Interface mutations in a minibinder designed against bacterial RuvA

The binder covered two neighbouring patches on RuvA, a subunit of the bacterial Holliday junction branch migration complex. One presented tyrosine, proline and leucine side chains, and the other consisted of short helices and glycine-containing loops. The 63-residue binder met this surface with two helices and the acidic loop between them.

Target sequence: MYAYVKGKLTHLYPTHVVVETAGVGYEIQTPNSYRFQKHLDHEVLIHTSLIVREDAQLLYGFSSEEEKDMFLSLIKVTGIGPKSALAILATSTPNEVKRAIENENDTYLTKFPGIGKKTARQIVLDLKGKVKSLKKIAIHYYK

Starting binder sequence: SAEIMRRKRALSISIIRYQARDDGDGGDDDEAGPLTEEEVAMARMMMELNTRMFQALIKLEQQ

In silico complex, binder last:
Amino acid sequence: MYAYVKGKLTHLYPTHVVVETAGVGYEIQTPNSYRFQKHLDHEVLIHTSLIVREDAQLLYGFSSEEEKDMFLSLIKVTGIGPKSALAILATSTPNEVKRAIENENDTYLTKFPGIGKKTARQIVLDLKGKVKSLKKIAIHYYK
Amino acid sequence: SAEIMRRKRALSISIIRYQARDDGDGGDDDEAGPLTEEEVAMARMMMELNTRMFQALIKLEQQ
């Protein structure tokens, strides 16, 4: 529904930002709000997804499509809600999460709050081989 | 500065991890039972203080 929000970044909070568009301030939950500070009072584009629950509708947002795609993949797994996926992405890049999944590193995944051994294994089972490839520029690393 | 950035990150992560406690599967591991009302009040106070500290650091770098 909301693929992105583009507008003036008006506020930073520890777990969300506010982006104003056409007189409306959109509250956007994000794993790394502090990274937007240099854009405060300037225009930003945030890749978003509206997550609807019985008691709340929350807008989640990310600086890249790769982060958004990883978030959406994670919340599809039974036992992973949006707050847990935010916690994962607050401390891990999409590439780090993908590597943990592809290497079946359950131990890495259990270190996140709300993720026990059963849920960590379910992440691997559901997502191994199914996470979209992230582009890699390996040429510069050979030199 | 890099130190201020690290502090803002740590404060943000602390709050996000606290919020995630209620969202996961409850753990198939040994997770503690629900918090008492006093523990919830203390945790909320600590998260409020972390939020105020985050805001102070944002304002410090805007000067």

All structures and effects came from predicting and comparing complexes computationally, not from measurement. Each mutant was made from and judged against the reference, the best design up to that point.

D28→W, in the binder's loop, gave a poorer predicted binder than the starting design. The aspartate had rested against target G116, whereas the tryptophan lay against G114. The bulky ring may have fitted this backbone-lined surface awkwardly.

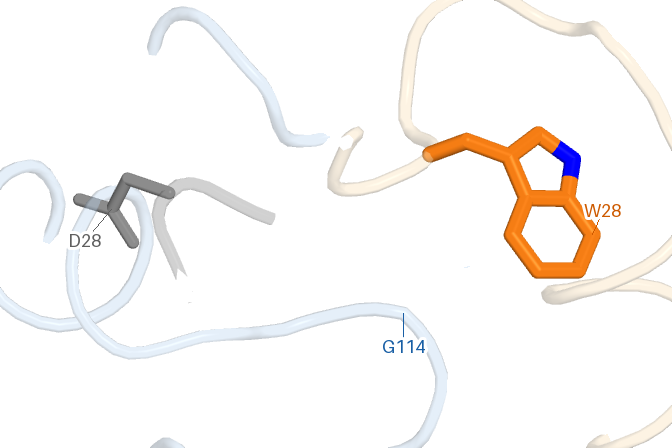
D28→W near target G114, with the old binder overlaid on the new pose; the old side chain is gray, the new one orange and target residues blue. Throughout, dashed lines are the polar contacts of just the one model drawn; the discussion ignores those that don't recur across predictions.

G27→E was predicted to be harmless. Neither residue at this loop position touched the target consistently, so the added charge apparently found no partner. The reference was unchanged.

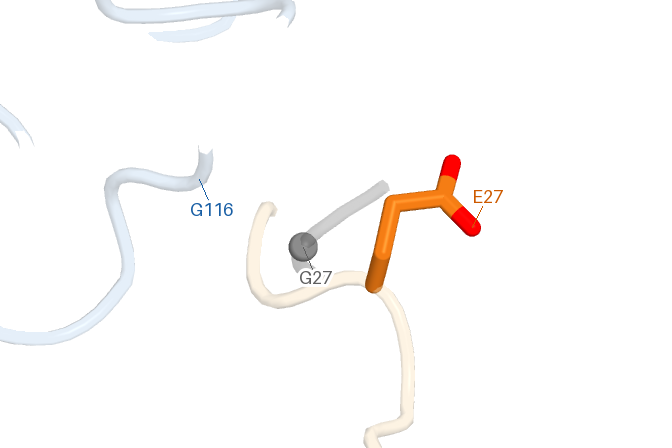
G27→E, shown with target G116.

R9→Y, in the first helix, was predicted to be very harmful. The arginine had lain against target Y34, and the mutant could not be placed reliably on RuvA. A flexible polar side chain may suit that spot better than a rigid ring, although the uncertain model could not confirm this.

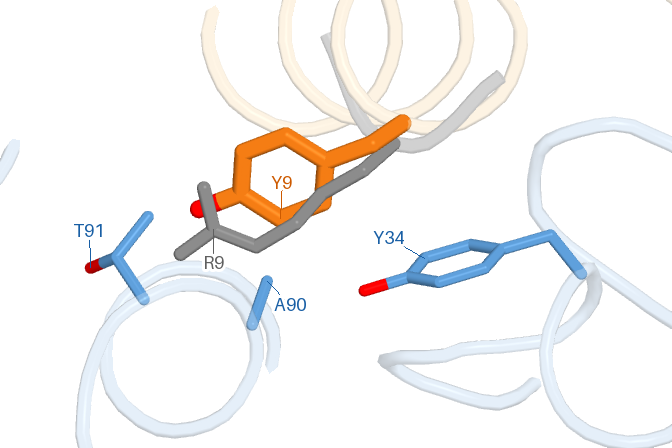
R9→Y with target Y34, A90 and T91.

I15→T, also in the first helix, produced a better predicted binder and became the reference. Like the isoleucine, the threonine sat against target P14 and T15. Binder Q19 gained a contact with target T15, while binder D28 lost its contact with G116. A smaller, more polar branched side chain may have let the helix settle more comfortably.

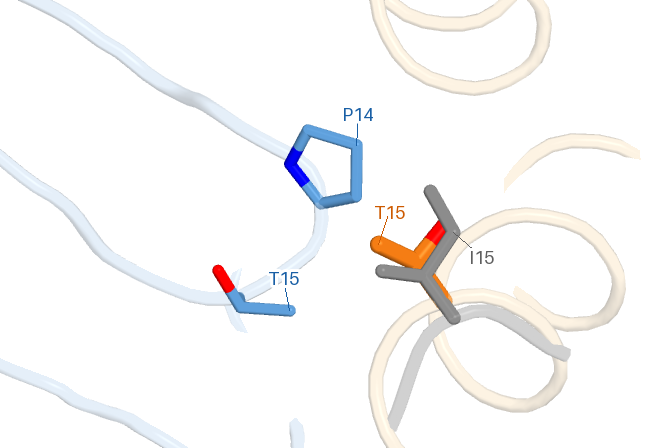
Binder I15→T beside target P14 and T15.

The combination of R9→Q, I16→L and A20→G was a much poorer predicted binder. Q9 stayed against target Y34 and hydrogen-bonded to it. L16 retained target T15, P31 and L86 but lost A87, and G20 only grazed target K83, where alanine had packed. Binder Q62 also left target L40. Looser packing and glycine's tendency to destabilize helices are plausible causes, but no single mutation could be blamed.

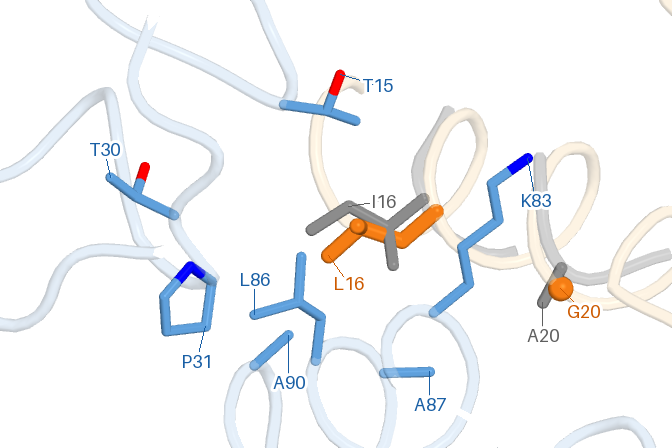
I16→L and A20→G among target residues including T15, P31, K83, L86 and A87.

D25→N made little difference to predicted binding and was not kept. The loop aspartate had touched target G81 and K83 and hydrogen-bonded to the backbone of K83 and S84, whereas the asparagine made no lasting contact. The contacts did not explain why this loss was tolerated.

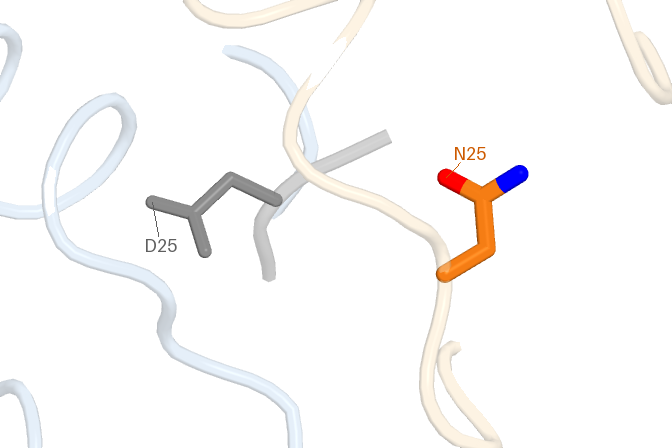
D25→N, with the old binder overlaid on the new pose and no target residue near enough to draw.

For G26→D, the prediction was strongly unfavorable. The glycine had skimmed target G79, I80 and G81, and the mutant had no dependable modelled placement. In this reference, the loop may have been unable to accommodate another charge or the loss of flexibility.

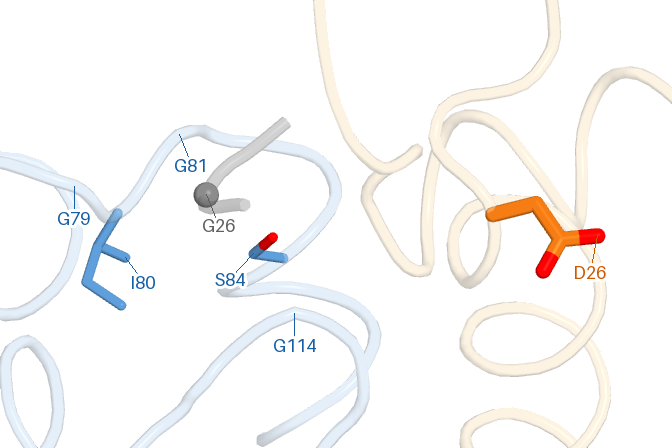
G26→D overlaid on the earlier design's pose, with target G79, I80, G81, S84 and G114.

D30→P yielded a far poorer predicted binder, whose position on the target was uncertain. The aspartate had made no consistent target contact, so the effect was probably indirect. Proline restricts the backbone and could have reshaped the loop.

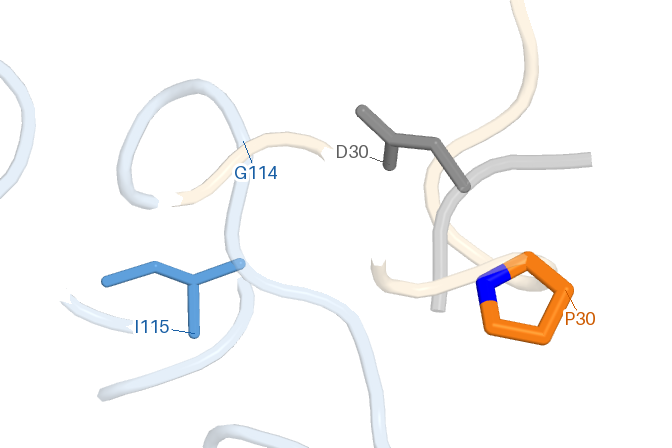
D30→P with target G114 and I115.

I58→V, in the second helix, was predicted to be helpful and was carried forward. Valine kept the contact with target L12 and the hydrogen bond from its own backbone to target Q37, but no longer packed against Q37. Binder E61 now reached Q37, and binder D25 gained a hydrogen bond to the backbone of target G81. Removing one carbon may have eased the fit of this helix.

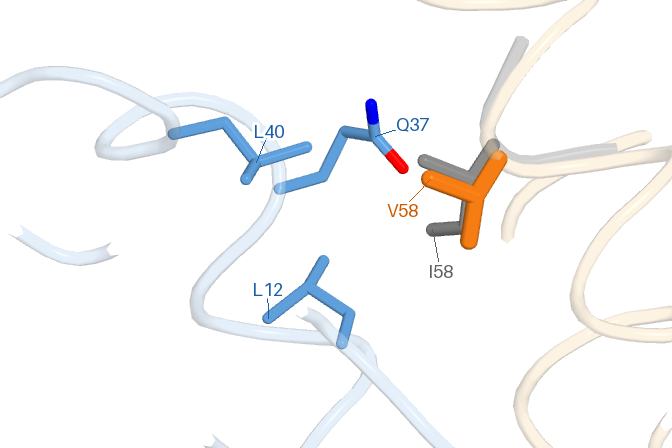
I58→V with target L12, Q37 and L40.

K8→M, in the first helix, was neutral in the prediction and was not adopted. It exchanged lysine's hydrogen bond to target Q37 for nonpolar contact with Y34, and binder M5 came against Q37. Binder S12 lost its contact with Y34, and binder D28 its hydrogen bond to target T119. These gains and losses seem to have balanced.

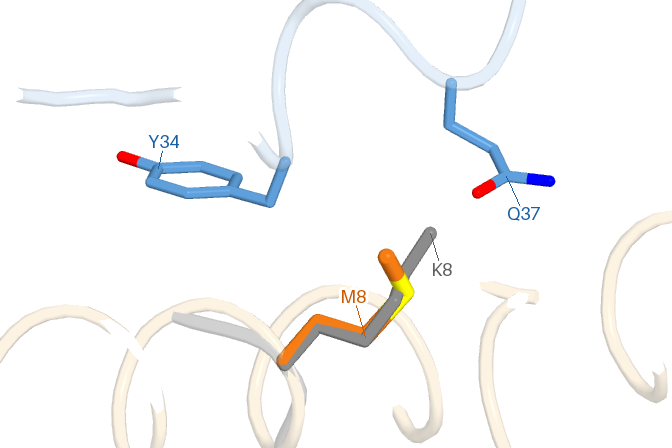
K8→M with target Y34 and Q37.

Together, K8→M, A20→V and D22→L made a better predicted binder, and all three entered the reference. M8 again traded target Q37 for Y34, V20 touched target K83 and P113 as alanine had, and position 22 still had no regular partner. Binder Q19 gained a hydrogen bond to K83, while binder M5 and T51 reached target Q37 and Y13, respectively. Binder R9 lost a hydrogen bond to Y34, and binder S12 and I16 lost packing against target Y34 and P31. Since K8→M alone had been neutral, the gain probably required one or both of the other mutations, perhaps through fuller packing at position 20 or removal of the charge at 22.

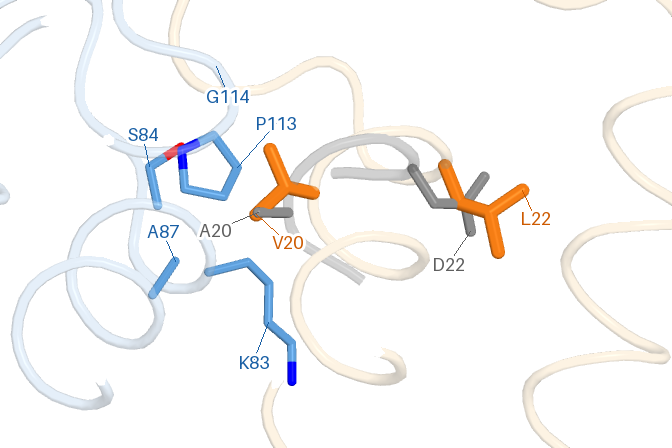
A20→V and D22→L with target K83, S84, A87, P113 and G114.

The mutant carrying Q19→M, G27→N and D28→T was predicted to bind about as well as the reference, which was retained. M19 still lay against target T15 and K83 but lacked glutamine's hydrogen bonds to them. N27 touched target G79 without glycine's backbone hydrogen bonds to G79 and T119. T28 only brushed target G114 and lost the bond to the G116 backbone. New contacts with target K83, a salt bridge from binder D23 and packing by D25, may have compensated.

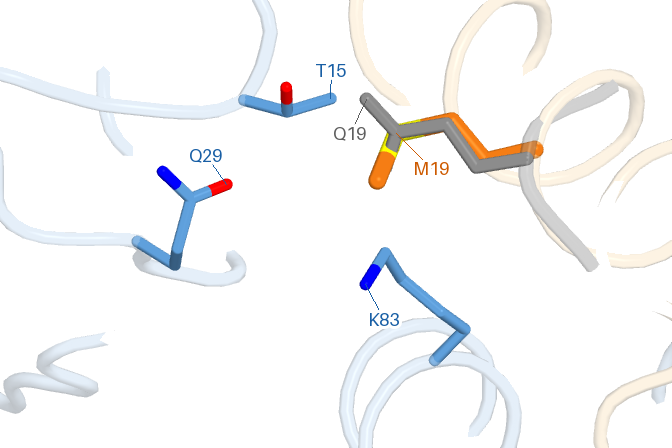
Q19→M with target T15, Q29 and K83.

V58→F was predicted to be harmful. Phenylalanine touched target Q37 and L40 as well as L12, but the backbone hydrogen bond to Q37 disappeared, as did the contact between binder T51 and target Y13. The ring may have displaced the helix, consistent with the earlier preference for valine over the larger isoleucine.

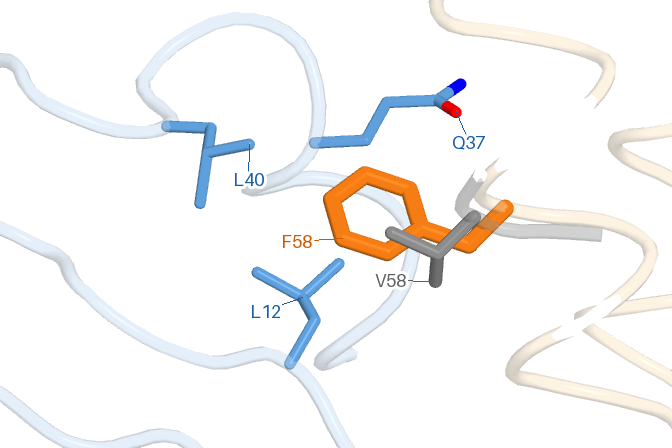
V58→F with target L12, Q37 and L40.

Combining V20→Q, G26→M and Q55→L left predicted binding essentially level, and the reference stood. Q20 stayed against target K83, reached S84, and hydrogen-bonded to S84 and the P113 backbone. M26 settled against target G114, which glycine had only grazed. L55 kept target Y13 but lost the hydrogen bond to the L12 backbone. Elsewhere, binder R9 and D25 gained bonds to the backbone of target A90 and G81, respectively, and binder T51 left Y13. Opposing effects could have been hidden within the combination.

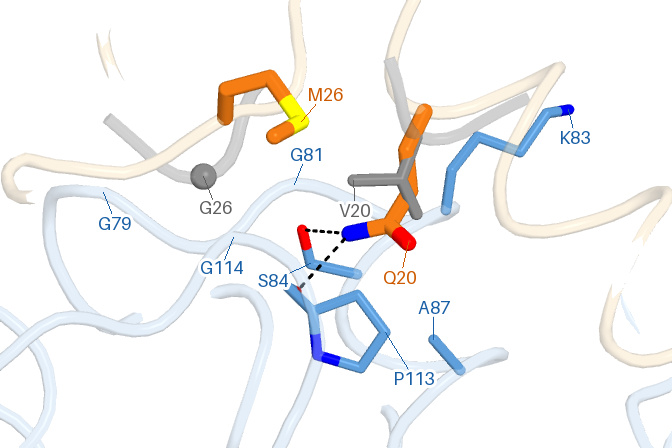
V20→Q and G26→M among target residues including K83, S84, P113 and G114.

G26→D, repeated in the current reference, was predicted to be harmless but was not kept. Both residues made only glancing contacts around target G79, S84 and G114. The severe penalty seen earlier thus appeared to depend on the rest of the binder, which had since changed at positions 8, 20, 22 and 58. The local contacts did not account for the difference.

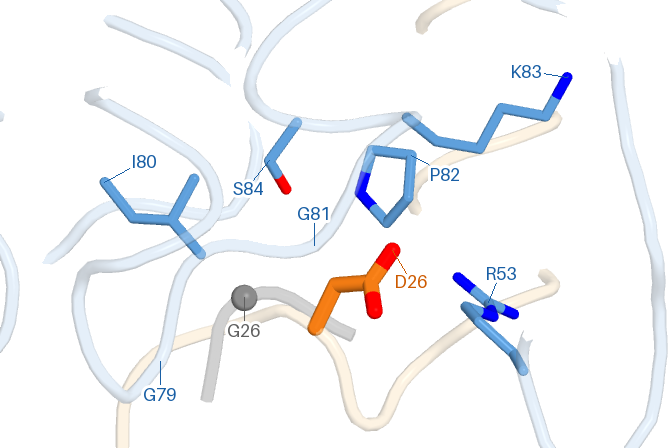
G26→D with target R53 and the stretch from G79 to S84.

S12→T had no appreciable predicted effect and was set aside. Both side chains rested against target P14 and hydrogen-bonded to its backbone, suggesting that the shared hydroxyl served the same role and the extra methyl added little.

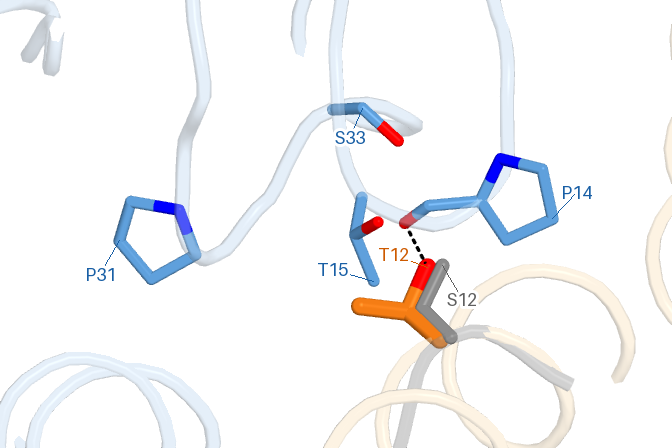
S12→T with target P14, T15, P31 and S33.

D29→I gave neither a better nor a poorer predicted binder, leaving the reference in place. The aspartate had touched target K118 and bonded to its backbone, whereas isoleucine found no stable partner. Binder D25 gained contact with target K83, and binder I16 lost target T15. The link to K118 was apparently dispensable.

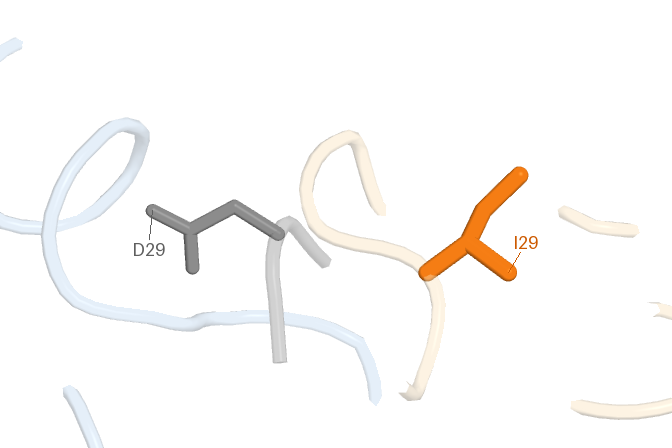
D29→I, with the old binder overlaid on the new pose and no target residue within drawing range.

D28→L was predicted to be harmless, with no gain over the reference. In place of aspartate's contact with target G114 and bond to the G116 backbone, leucine lay against K118 and Q122 and bonded through its own backbone to T119. Binder D29 picked up hydrogen bonds to the backbone of target G116 and T119, suggesting that the loop had shifted to a comparable arrangement.

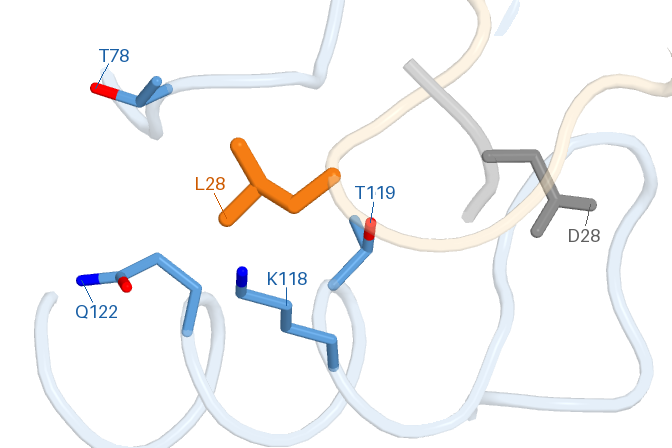
D28→L with target T78, K118, T119 and Q122, the old binder overlaid on the new pose.

The best design overall carried K8→M, I15→T, A20→V, D22→L and I58→V. It was a far better predicted binder than the starting design, and its interface was modelled with confidence.

Final binder sequence: SAEIMRRMRALSISTIRYQVRLDGDGGDDDEAGPLTEEEVAMARMMMELNTRMFQALVKLEQQ

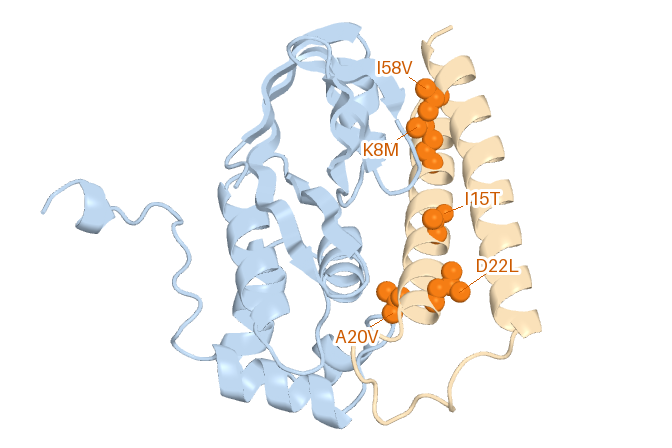
The final complex, with the target pale blue, the binder pale orange and side chains that differ from the start as orange spheres.

Overall, the predictions favored an interface carried by two closely fitted helices. On the first, binder M5, M8 and R9 covered target Y34, serine or threonine at position 12 bonded to the target P14 backbone, and threonine was preferred to isoleucine at 15. The branched nonpolar side chains of binder I16 and V20 covered target K83, L86, A87 and P113, although V20 and L22 were supported only within a combination. On the second helix, aromatic F54 spanned target L12, Y13, P14 and Y34, and position 58 was best served by a compact valine. The binder's loop offered polar contacts to the target backbone, but its aspartates at 25, 28 and 29 were individually replaceable. The predictions disfavored the aromatic residues tried at binder positions 9, 28 and 58, proline at 30, and R9→Q, I16→L and A20→G together, while aspartate at 26 was tolerated only in the later background.